# Mutations in a minibinder against a Bacteroidales Ig-like domain-containing protein

The starting design is a 90-residue minibinder that sits against a Bacteroidales Ig-like domain-containing protein. Its first strand pairs with the target strand spanning Ser95 to Val101, while its helix covers target Phe58, Leu64 and Phe68. All structures and binding outcomes here come from prediction, not measurement.

Target: MNSASYIKLWNSGTSVNDEVQTFDLLSYEYKLEKPASVNGQVTGQTQGGNVVCMISGFPASTLLKWMFDGYLLKDAEIFDSLTGTRINVKEAKCSDFKIQVNKRKNQVIFHLSAMVLDFGDSCFSRP

Starting design: DPDYKRVTIEFELTEGGKPIVAYIVEFEIDEDGPVKVYLRRRFYRRRDDDDEEEEEEEYEEFEIKLSEDELVEFALRILRRFRRLLRRLD

Computed backbone of the complex, before any changes:
């Protein structure tokens, strides 16, 4: 693998690839949340997939709109060129968005809460 | 219920590769309320003891009522201002 790591984002529910945004992915980290269960009663289902992404560059207005819009969901494809891992993300909302600017870097860190994380061999979904 | 959303824009001045001061604009978005805006200035000063912890000295907060499109434009305006400032400090 010699291509850079990336994240591609597009609006959920789009059946056509009419607007896909691709960003250089500097790093990512994900957490799968364990089910909430109390006294044999299920209080909720398996918590969904949370991903923290770090990208380089200046954020496009559509990323800021995703953060400020309470209802906008996006799908994503994460590709890790170091491992060849591909993660497909479905119906994600963004809950935290940080832009850091200094002389050496311009980067964005954002948190995804996704309905589905698909790792090819396994699939994690939220109720 | 914290279906809150947070947008943080941090402009950081460095000297010798180390941060010395950061200007932070933070938006907290409530579900159906006004957006809270925090303006912070964070100093990274080390005493002789070198605690390495940042020391936050001042902040201001206020509320605004802007549409989502207006918030995006406001945030972009802040980013452009920070980038211009960086070029001047070159």
């Amino acid at each position: 693998m010699n291509s850079a790591s990336y994240i591609k984002l597009w609006n959920s529910g789009t059946s056509v690839n009419d607007e896909v945004q691709t960003f250089d992915l500097l790093s990512y980290e994900y957490k799968l949340e364990k089910p909430a269960s109390v006294n044999g009663q299920v209080t909720g289902q398996t918590q969904g997939g949370n991903v923290v992404c770090m990208i380089s560059g200046f954020p496009a207005s559509t990323l800021l709109k995703w953060m400020f819009d309470g209802y906008l969901l996006k799908d994503a494809e994460i590709f890790d060129s170091l491992t060849g891992t591909r993660i497909n993300v479905k119906e994600a909302k963004c809950s935290d968005f940080k832009i850091q600017v200094n002389k050496r870097k311009n980067q964005v860190i954002f948190h995804l809460s996704a309905m589905v994380l698909d790792f090819g061999d396994s699939c994690f979904s939220r109720p | 219920d914290p279906d809150y959303k947070r947008v943080t824009i941090e402009f950081e001045l460095t000297e010798g590769g180390k941060p010395i001061v950061a200007y932070i604009v933070e938006f907290e978005i409530d579900e159906d309320g006004p957006v809270k805006v925090y303006l912070r200035r964070r100093f990274y000063r080390r005493r002789d003891d070198d605690d390495e912890e940042e020391e936050e000295e001042e902040y201001e907060e206020f509320e605004i009522k802007l549409s989502e499109d207006e918030l995006v434009e406001f945030a972009l305006r802040i980013l452009r201002r920070f980038r211009r400032l960086l070029r001047r400090l070159d």

Each candidate mutates the parent, the best binder design so far.

## 1. E68V/D69N/L71V/L79S

Binder Glu68 and Leu71 rest on target Phe68, binder Asp69 pairs with target Lys65, and binder Leu79 meets target Phe58 and Ile99. Against the target, this form is predicted to perform worse than the parent. No reliable pose emerges, though shrinking two leucines and removing a salt bridge could plausibly weaken the helix face.

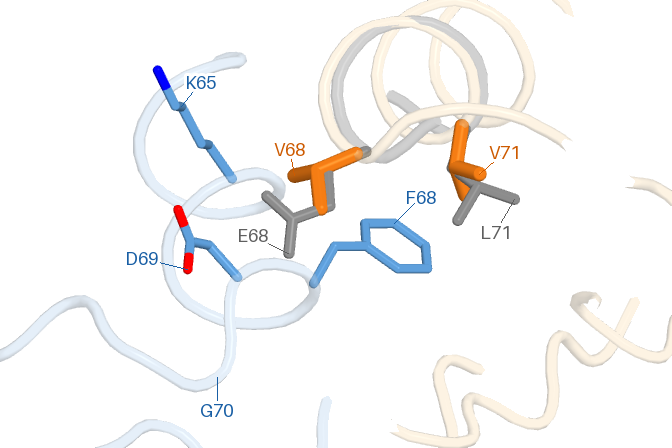
E68V and L71V near target Lys65, Phe68 and Asp69, with old side chains gray, new ones orange and target residues blue. In every panel, a dashed line is a polar contact in that particular model; the text counts only contacts that most of the models share.

## 2. F11L/A75T

Binder Phe11 grazes target Val101, and binder Ala75 touches target Phe68. The predicted interface is likely better than the parent's, and both mutations are kept. Leu11 packs against target Val101, while Thr75 reaches target Leu64 as well as Phe68. Either may improve the nonpolar fit, although the contacts of binder Lys5 and Arg6 also shift.

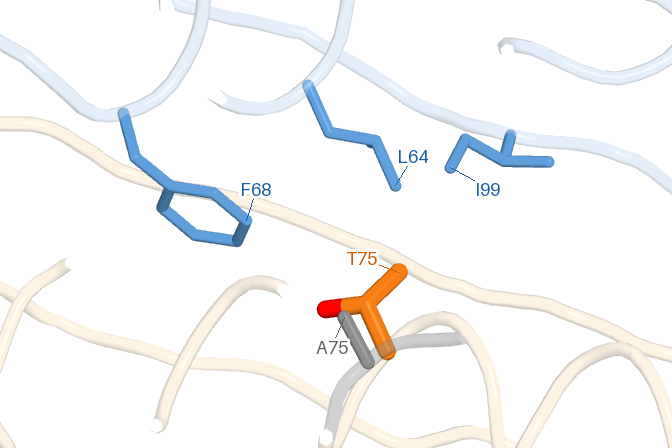
A75T beside target Leu64, Phe68 and Ile99.

## 3. R6K/E31R

Binder Arg6 bonds through its backbone to target Asp96 and Phe97, and binder Glu31 brushes target Tyr71. Relative to the parent, these mutations seem to leave predicted complex formation unaffected, and neither is kept. Lys6 retains the backbone bonds, which need no particular side chain. Arg31 hydrogen-bonds to target Tyr71 without evident benefit.

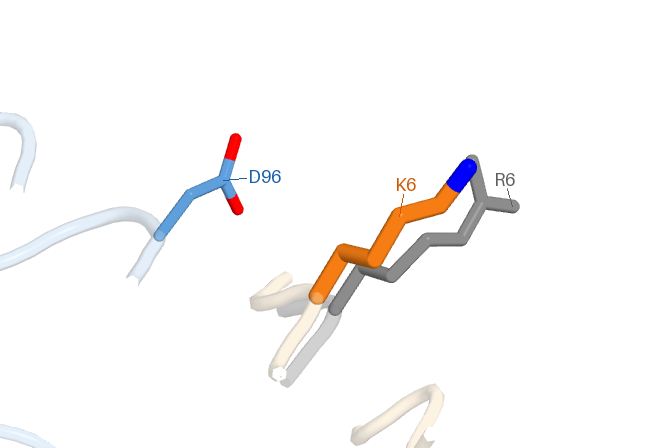
R6K beside target Asp96.

## 4. T8I/E31D

Binder Thr8 pairs with the backbone of target Phe97 and Ile99 and leans on Lys98; binder Glu31 lies just within reach of target Tyr71. With these mutations, the binder is predicted to bind better, and both carry forward. Ile8 keeps the same partners and Asp31 has no stable one, so contacts do not explain the gain. Isoleucine may better suit the nonpolar stem of target Lys98.

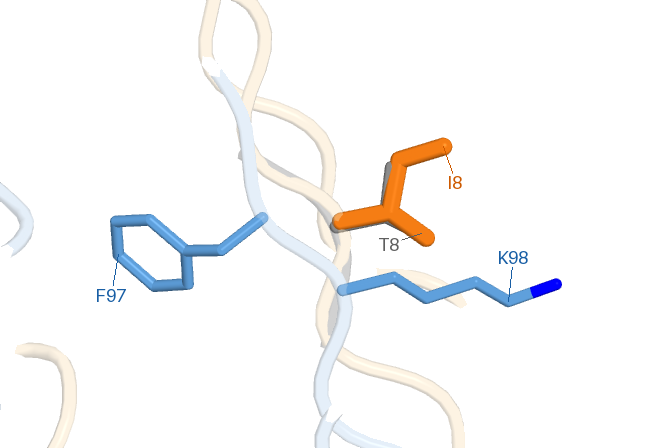
T8I beside target Phe97 and Lys98.

## 5. K5E/D69E

Binder Lys5 hydrogen-bonds to the backbone of target Met67, Phe68 and Cys94, while binder Asp69 now only skims target Lys65. This form is predicted to perform far worse than the parent. Glu5 merely touches target Ser95, and Glu69 has no lasting contact. A carboxylate cannot donate hydrogen bonds to backbone carbonyls and is probably repelled by them.

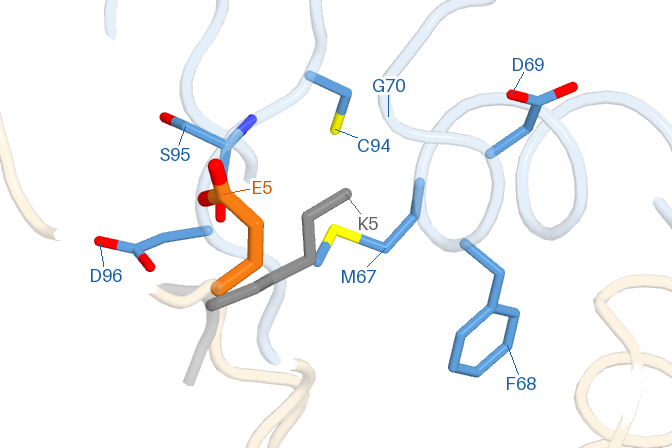
K5E near target Met67, Phe68, Cys94 and Ser95.

## 6. K5R/V72R/R83Q/D90K

Binder Lys5 bonds to the target backbone, and binder Val72 nestles among target Ser61, Leu64, Lys65 and Phe68. Binder Arg83 touches target Phe58, and binder Asp90 grazes target Lys103. The modelled interface is likely far worse than the parent's. Arg5 keeps only the bond to target Phe68, Arg72 bonds to target Ser61 but leaves Phe68, and Gln83 and Lys90 keep their partners. A bulky positive group beside target Lys65 may be costly, but no mutation is isolated.

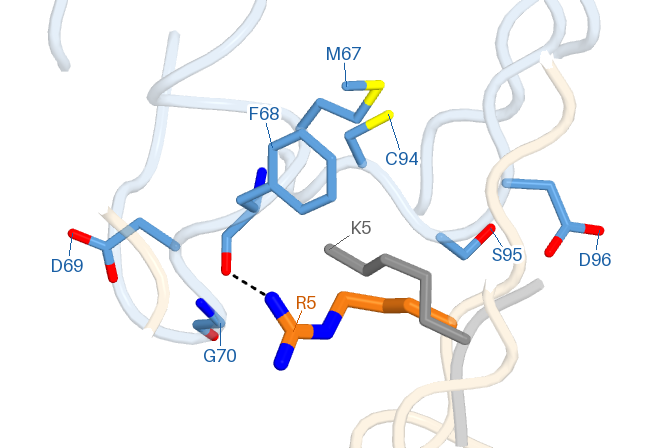
K5R near target Met67, Phe68, Cys94 and Ser95.

## 7. K5M/L76E

Binder Lys5 donates hydrogen bonds to the target backbone, and binder Leu76 lies against target Leu64. These mutations appear to leave predicted complex formation unchanged, so the parent stays. Met5 packs against target Met67, Phe68, Ser95 and Phe97, while Glu76 retains target Leu64 and bonds to Ser61. Packing by a long nonpolar side chain may offset the lost lysine bonds.

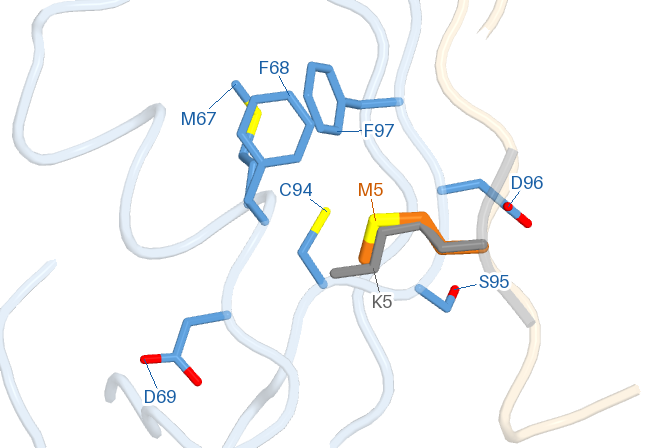
K5M among target Met67, Phe68, Ser95 and Phe97.

## 8. R6Q/E10P/E12Y/F82M

Binder Arg6, Glu10 and Glu12 pair with the target strand, Glu10 also forming a salt bridge with target Lys98. Binder Phe82 covers target Val101. Once these mutations are made, the binder is expected to bind far worse. The complex cannot be placed with confidence. Pro10 is a plausible cause, since proline lacks the amide hydrogen needed for strand pairing.

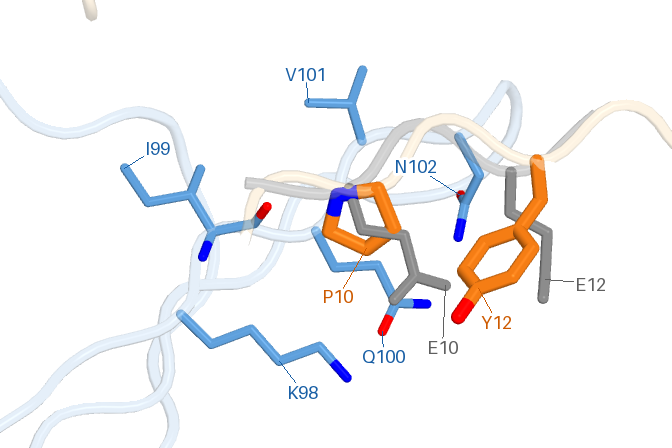
E10P and E12Y along target Lys98 to Asn102.

## 9. V7Y/D90M

Binder Val7 sits against target Phe68 and Phe97, and binder Asp90 scarcely reaches target Lys103. Against the target, this form performs far worse than the parent in the prediction. Met90 makes no stable contact. Tyr7 gains a bond to the target Met67 backbone, but binder Lys5 loses target Met67, Cys94 and Ser95. The large ring probably crowds the lysine out.

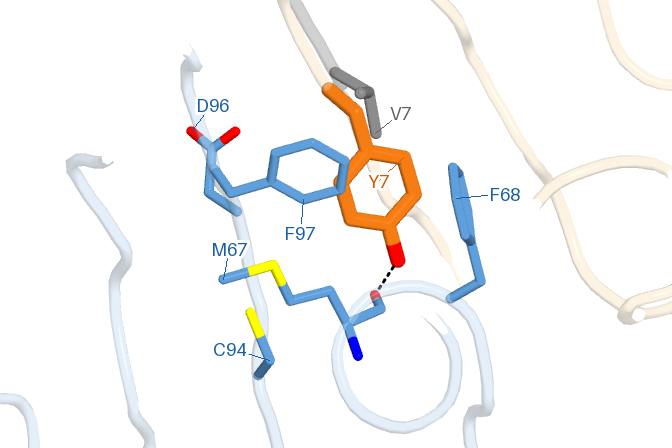
V7Y among target Met67, Phe68, Asp96 and Phe97.

## 10. L11K/V72Y

Binder Leu11 packs against target Val101, and binder Val72 against the target helix from Ser61 to Phe68. The computed interface is likely far worse than the parent's. Lys11 hardly reaches target Val101, Tyr72 misses target Phe68, and binder Thr75 loses target Leu64. Charge at one nonpolar site and bulk at the other may both spoil the fit.

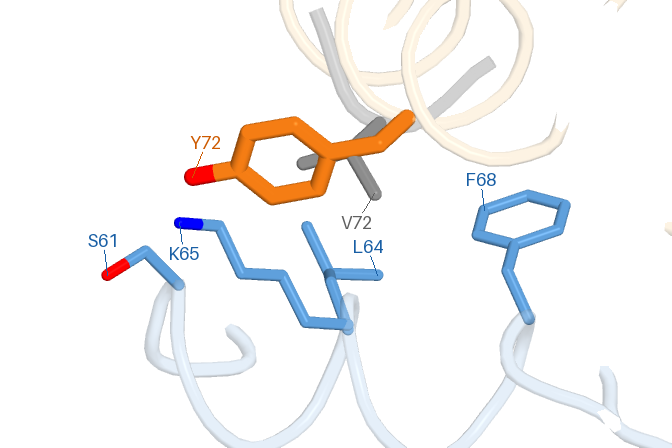
V72Y beside target Ser61, Leu64, Lys65 and Phe68.

## 11. R6L/L79V

Binder Arg6 makes backbone bonds to target Asp96 and Phe97, and binder Leu79 contacts target Phe58, Pro59 and Ile99. Predicted complex formation seems unaffected relative to the parent, which is retained. Leu6 preserves the bonds, and Val79 still reaches target Phe58 and Ile99. A smaller hydrophobic residue apparently suffices here, with gains and losses elsewhere perhaps cancelling.

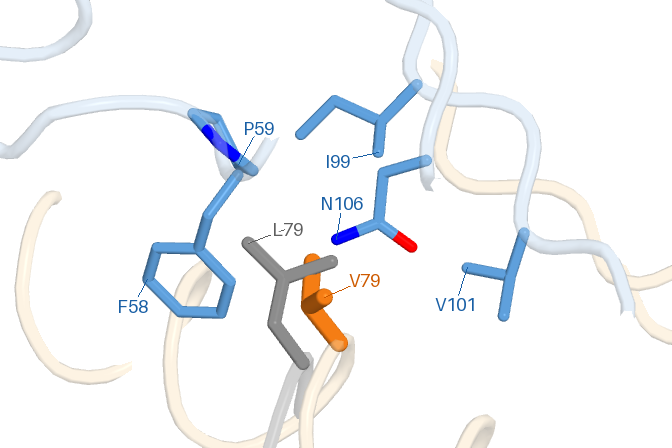
L79V beside target Phe58, Pro59 and Ile99.

## 12. K5T/V72A

Binder Lys5 reaches the backbone of target Met67, Phe68 and Cys94, and binder Val72 lies on the target helix. With both mutations, the binder is predicted to bind far worse. Thr5 makes only glancing contacts, and Ala72 keeps target Leu64 and Lys65 but loses Ser61 and Phe68. Both side chains may be too short for their sites.

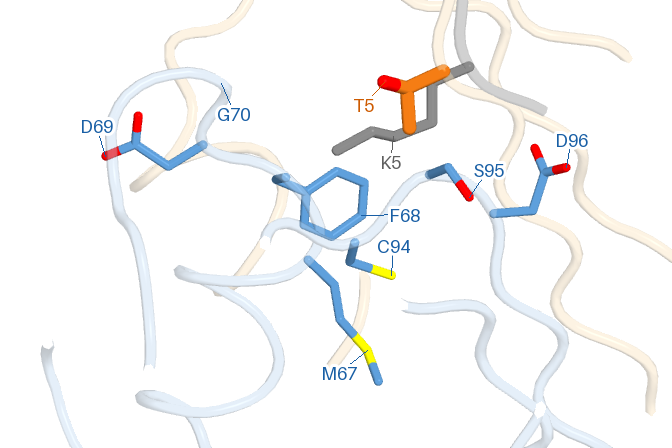
K5T near target Met67, Cys94 and Ser95.

## 13. E12R/F27L

Binder Glu12 pairs with the target Val101 backbone, and binder Phe27 packs against target Phe68. This form is predicted to perform worse than the parent. Both contacts persist, leaving the decline unexplained. Leucine may cover the target ring less fully, or arginine may be unwelcome near target Lys103.

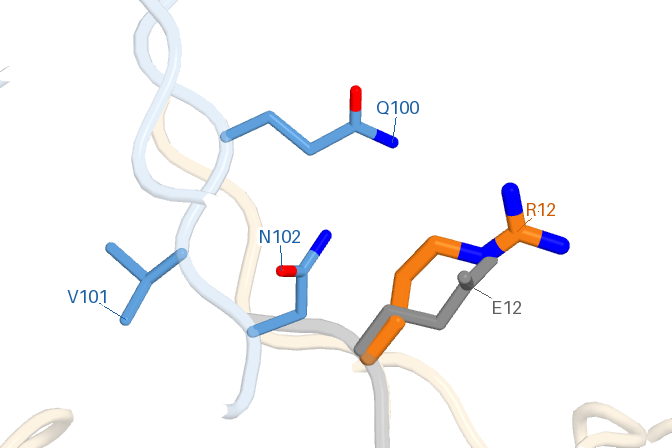
E12R beside target Gln100, Val101 and Asn102.

## 14. V7G/I8E

Binder Val7 touches target Phe68 and Phe97, while binder Ile8 pairs with the target strand and rests on Lys98. The modelled interface is likely equal to the parent's, and neither mutation is adopted. Gly7 only brushes target Phe97, while Glu8 keeps the pairing and adds a salt bridge to target Lys98. Either the valine matters little or the bridge compensates.

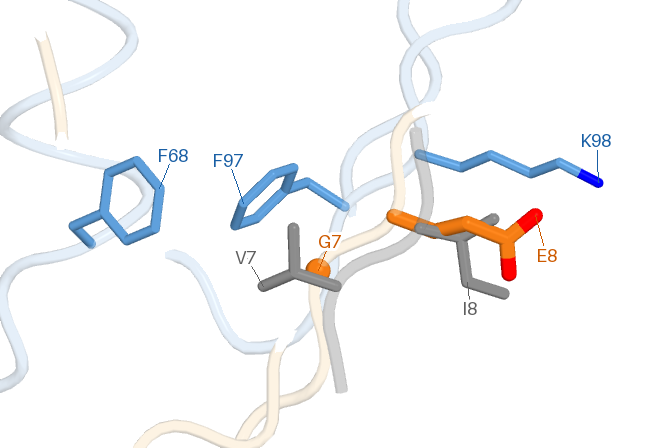
I8E and V7G beside target Phe68, Phe97 and Lys98.

## 15. D3N/K5R/V7G/E68P

Binder Asp3 has no steady partner, Lys5 bonds to the target backbone, and Val7 meets target Phe68 and Phe97. Binder Glu68 lies against the like-charged target Asp69. Relative to the parent, these mutations seem to favor predicted complex formation, and all are kept.

Asn3 remains free, Arg5 bonds to the backbone of target Met67 and Phe68, and Gly7 makes little contact. Pro68 packs against target Lys65, Phe68 and Asp69, and binder Asp31 now engages target Gly70 and Tyr71. Relief of charge repulsion may help, and glycine may make room for Arg5, which accompanied Val7 in candidate 6. No single mutation can be credited.

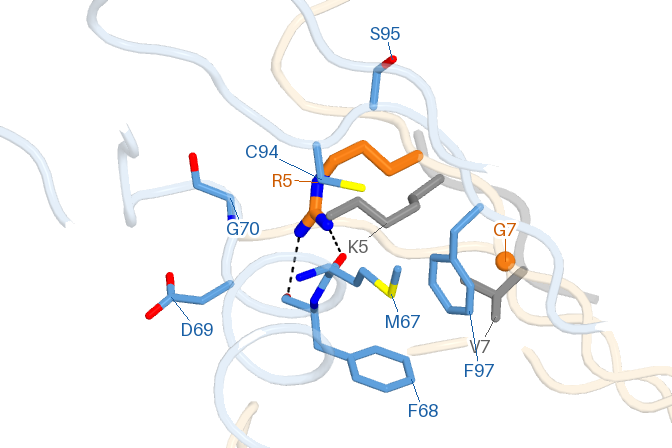
K5R and V7G near target Met67, Phe68, Ser95 and Phe97.

## 16. R5V/D31L/P68G/L71Y

Binder Arg5 bonds to the backbone of target Met67 and Phe68, and binder Asp31 to that of target Gly70. Binder Pro68 and Leu71 both touch target Phe68. If these mutations are made, the binder is expected to bind far worse. Val5 and Leu31 trade hydrogen bonds for packing, Gly68 loses contact, and Tyr71 stays on target Phe68. The lost bonds and the missing proline packing probably contribute.

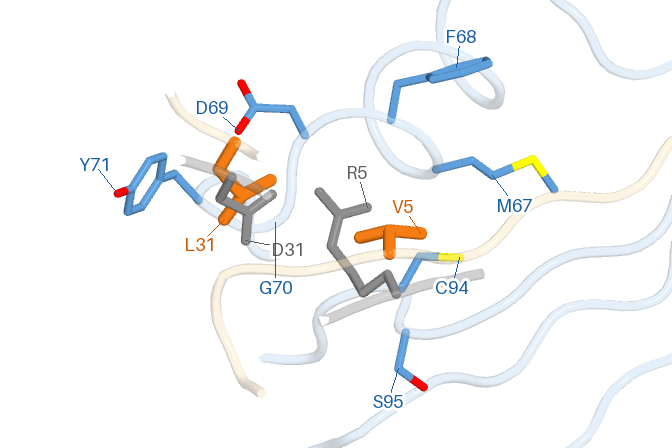
R5V and D31L near target Met67, Phe68, Gly70 and Tyr71.

## The final design and what the target favors

Candidate 15 is the best overall, carrying D3N/K5R/V7G/T8I/F11L/E31D/E68P/A75T. Its interface is modelled with confidence, and it is predicted to bind far better than the starting design.

Final design: DPNYRRGIIELELTEGGKPIVAYIVEFEIDDDGPVKVYLRRRFYRRRDDDDEEEEEEEYEEFEIKLSPDELVEFTLRILRRFRRLLRRLD

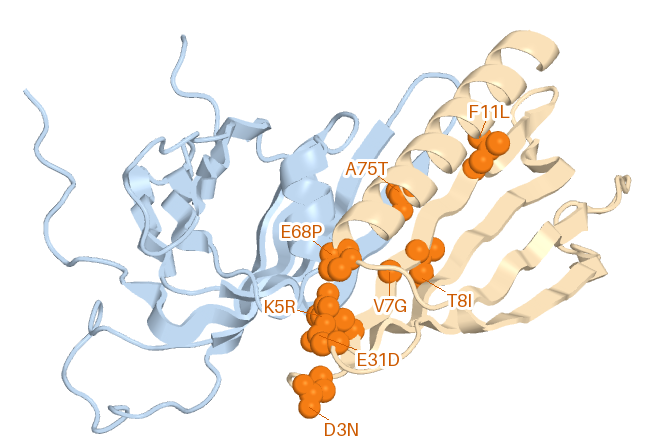
The final complex, with the target pale blue, the binder pale orange and side chains that differ from the start as orange spheres.

The predictions favor unbroken backbone pairing between binder positions 6, 8, 10 and 12 and target Asp96 to Val101. Side chains can vary at 6 and 8, while Glu10 complements target Lys98. Binder position 5 suits a long side chain that bonds to or packs near target Met67 and Phe68, with a small neighbor at 7.

The favored binder surrounds target Phe68 with Phe27, Ile29, Pro68, Leu71 and Thr75, and keeps compact Val72 on the target helix. It places an aliphatic residue at 79 against target Phe58, Leu11 on target Val101, and Asp31 beside target Gly70 and Tyr71.

Although the evidence comes from combined mutations, the predictions argue against short or acidic residues at binder position 5, a large ring at 7, proline in the paired strand, charge at 11, and replacements much larger or smaller than valine at 72.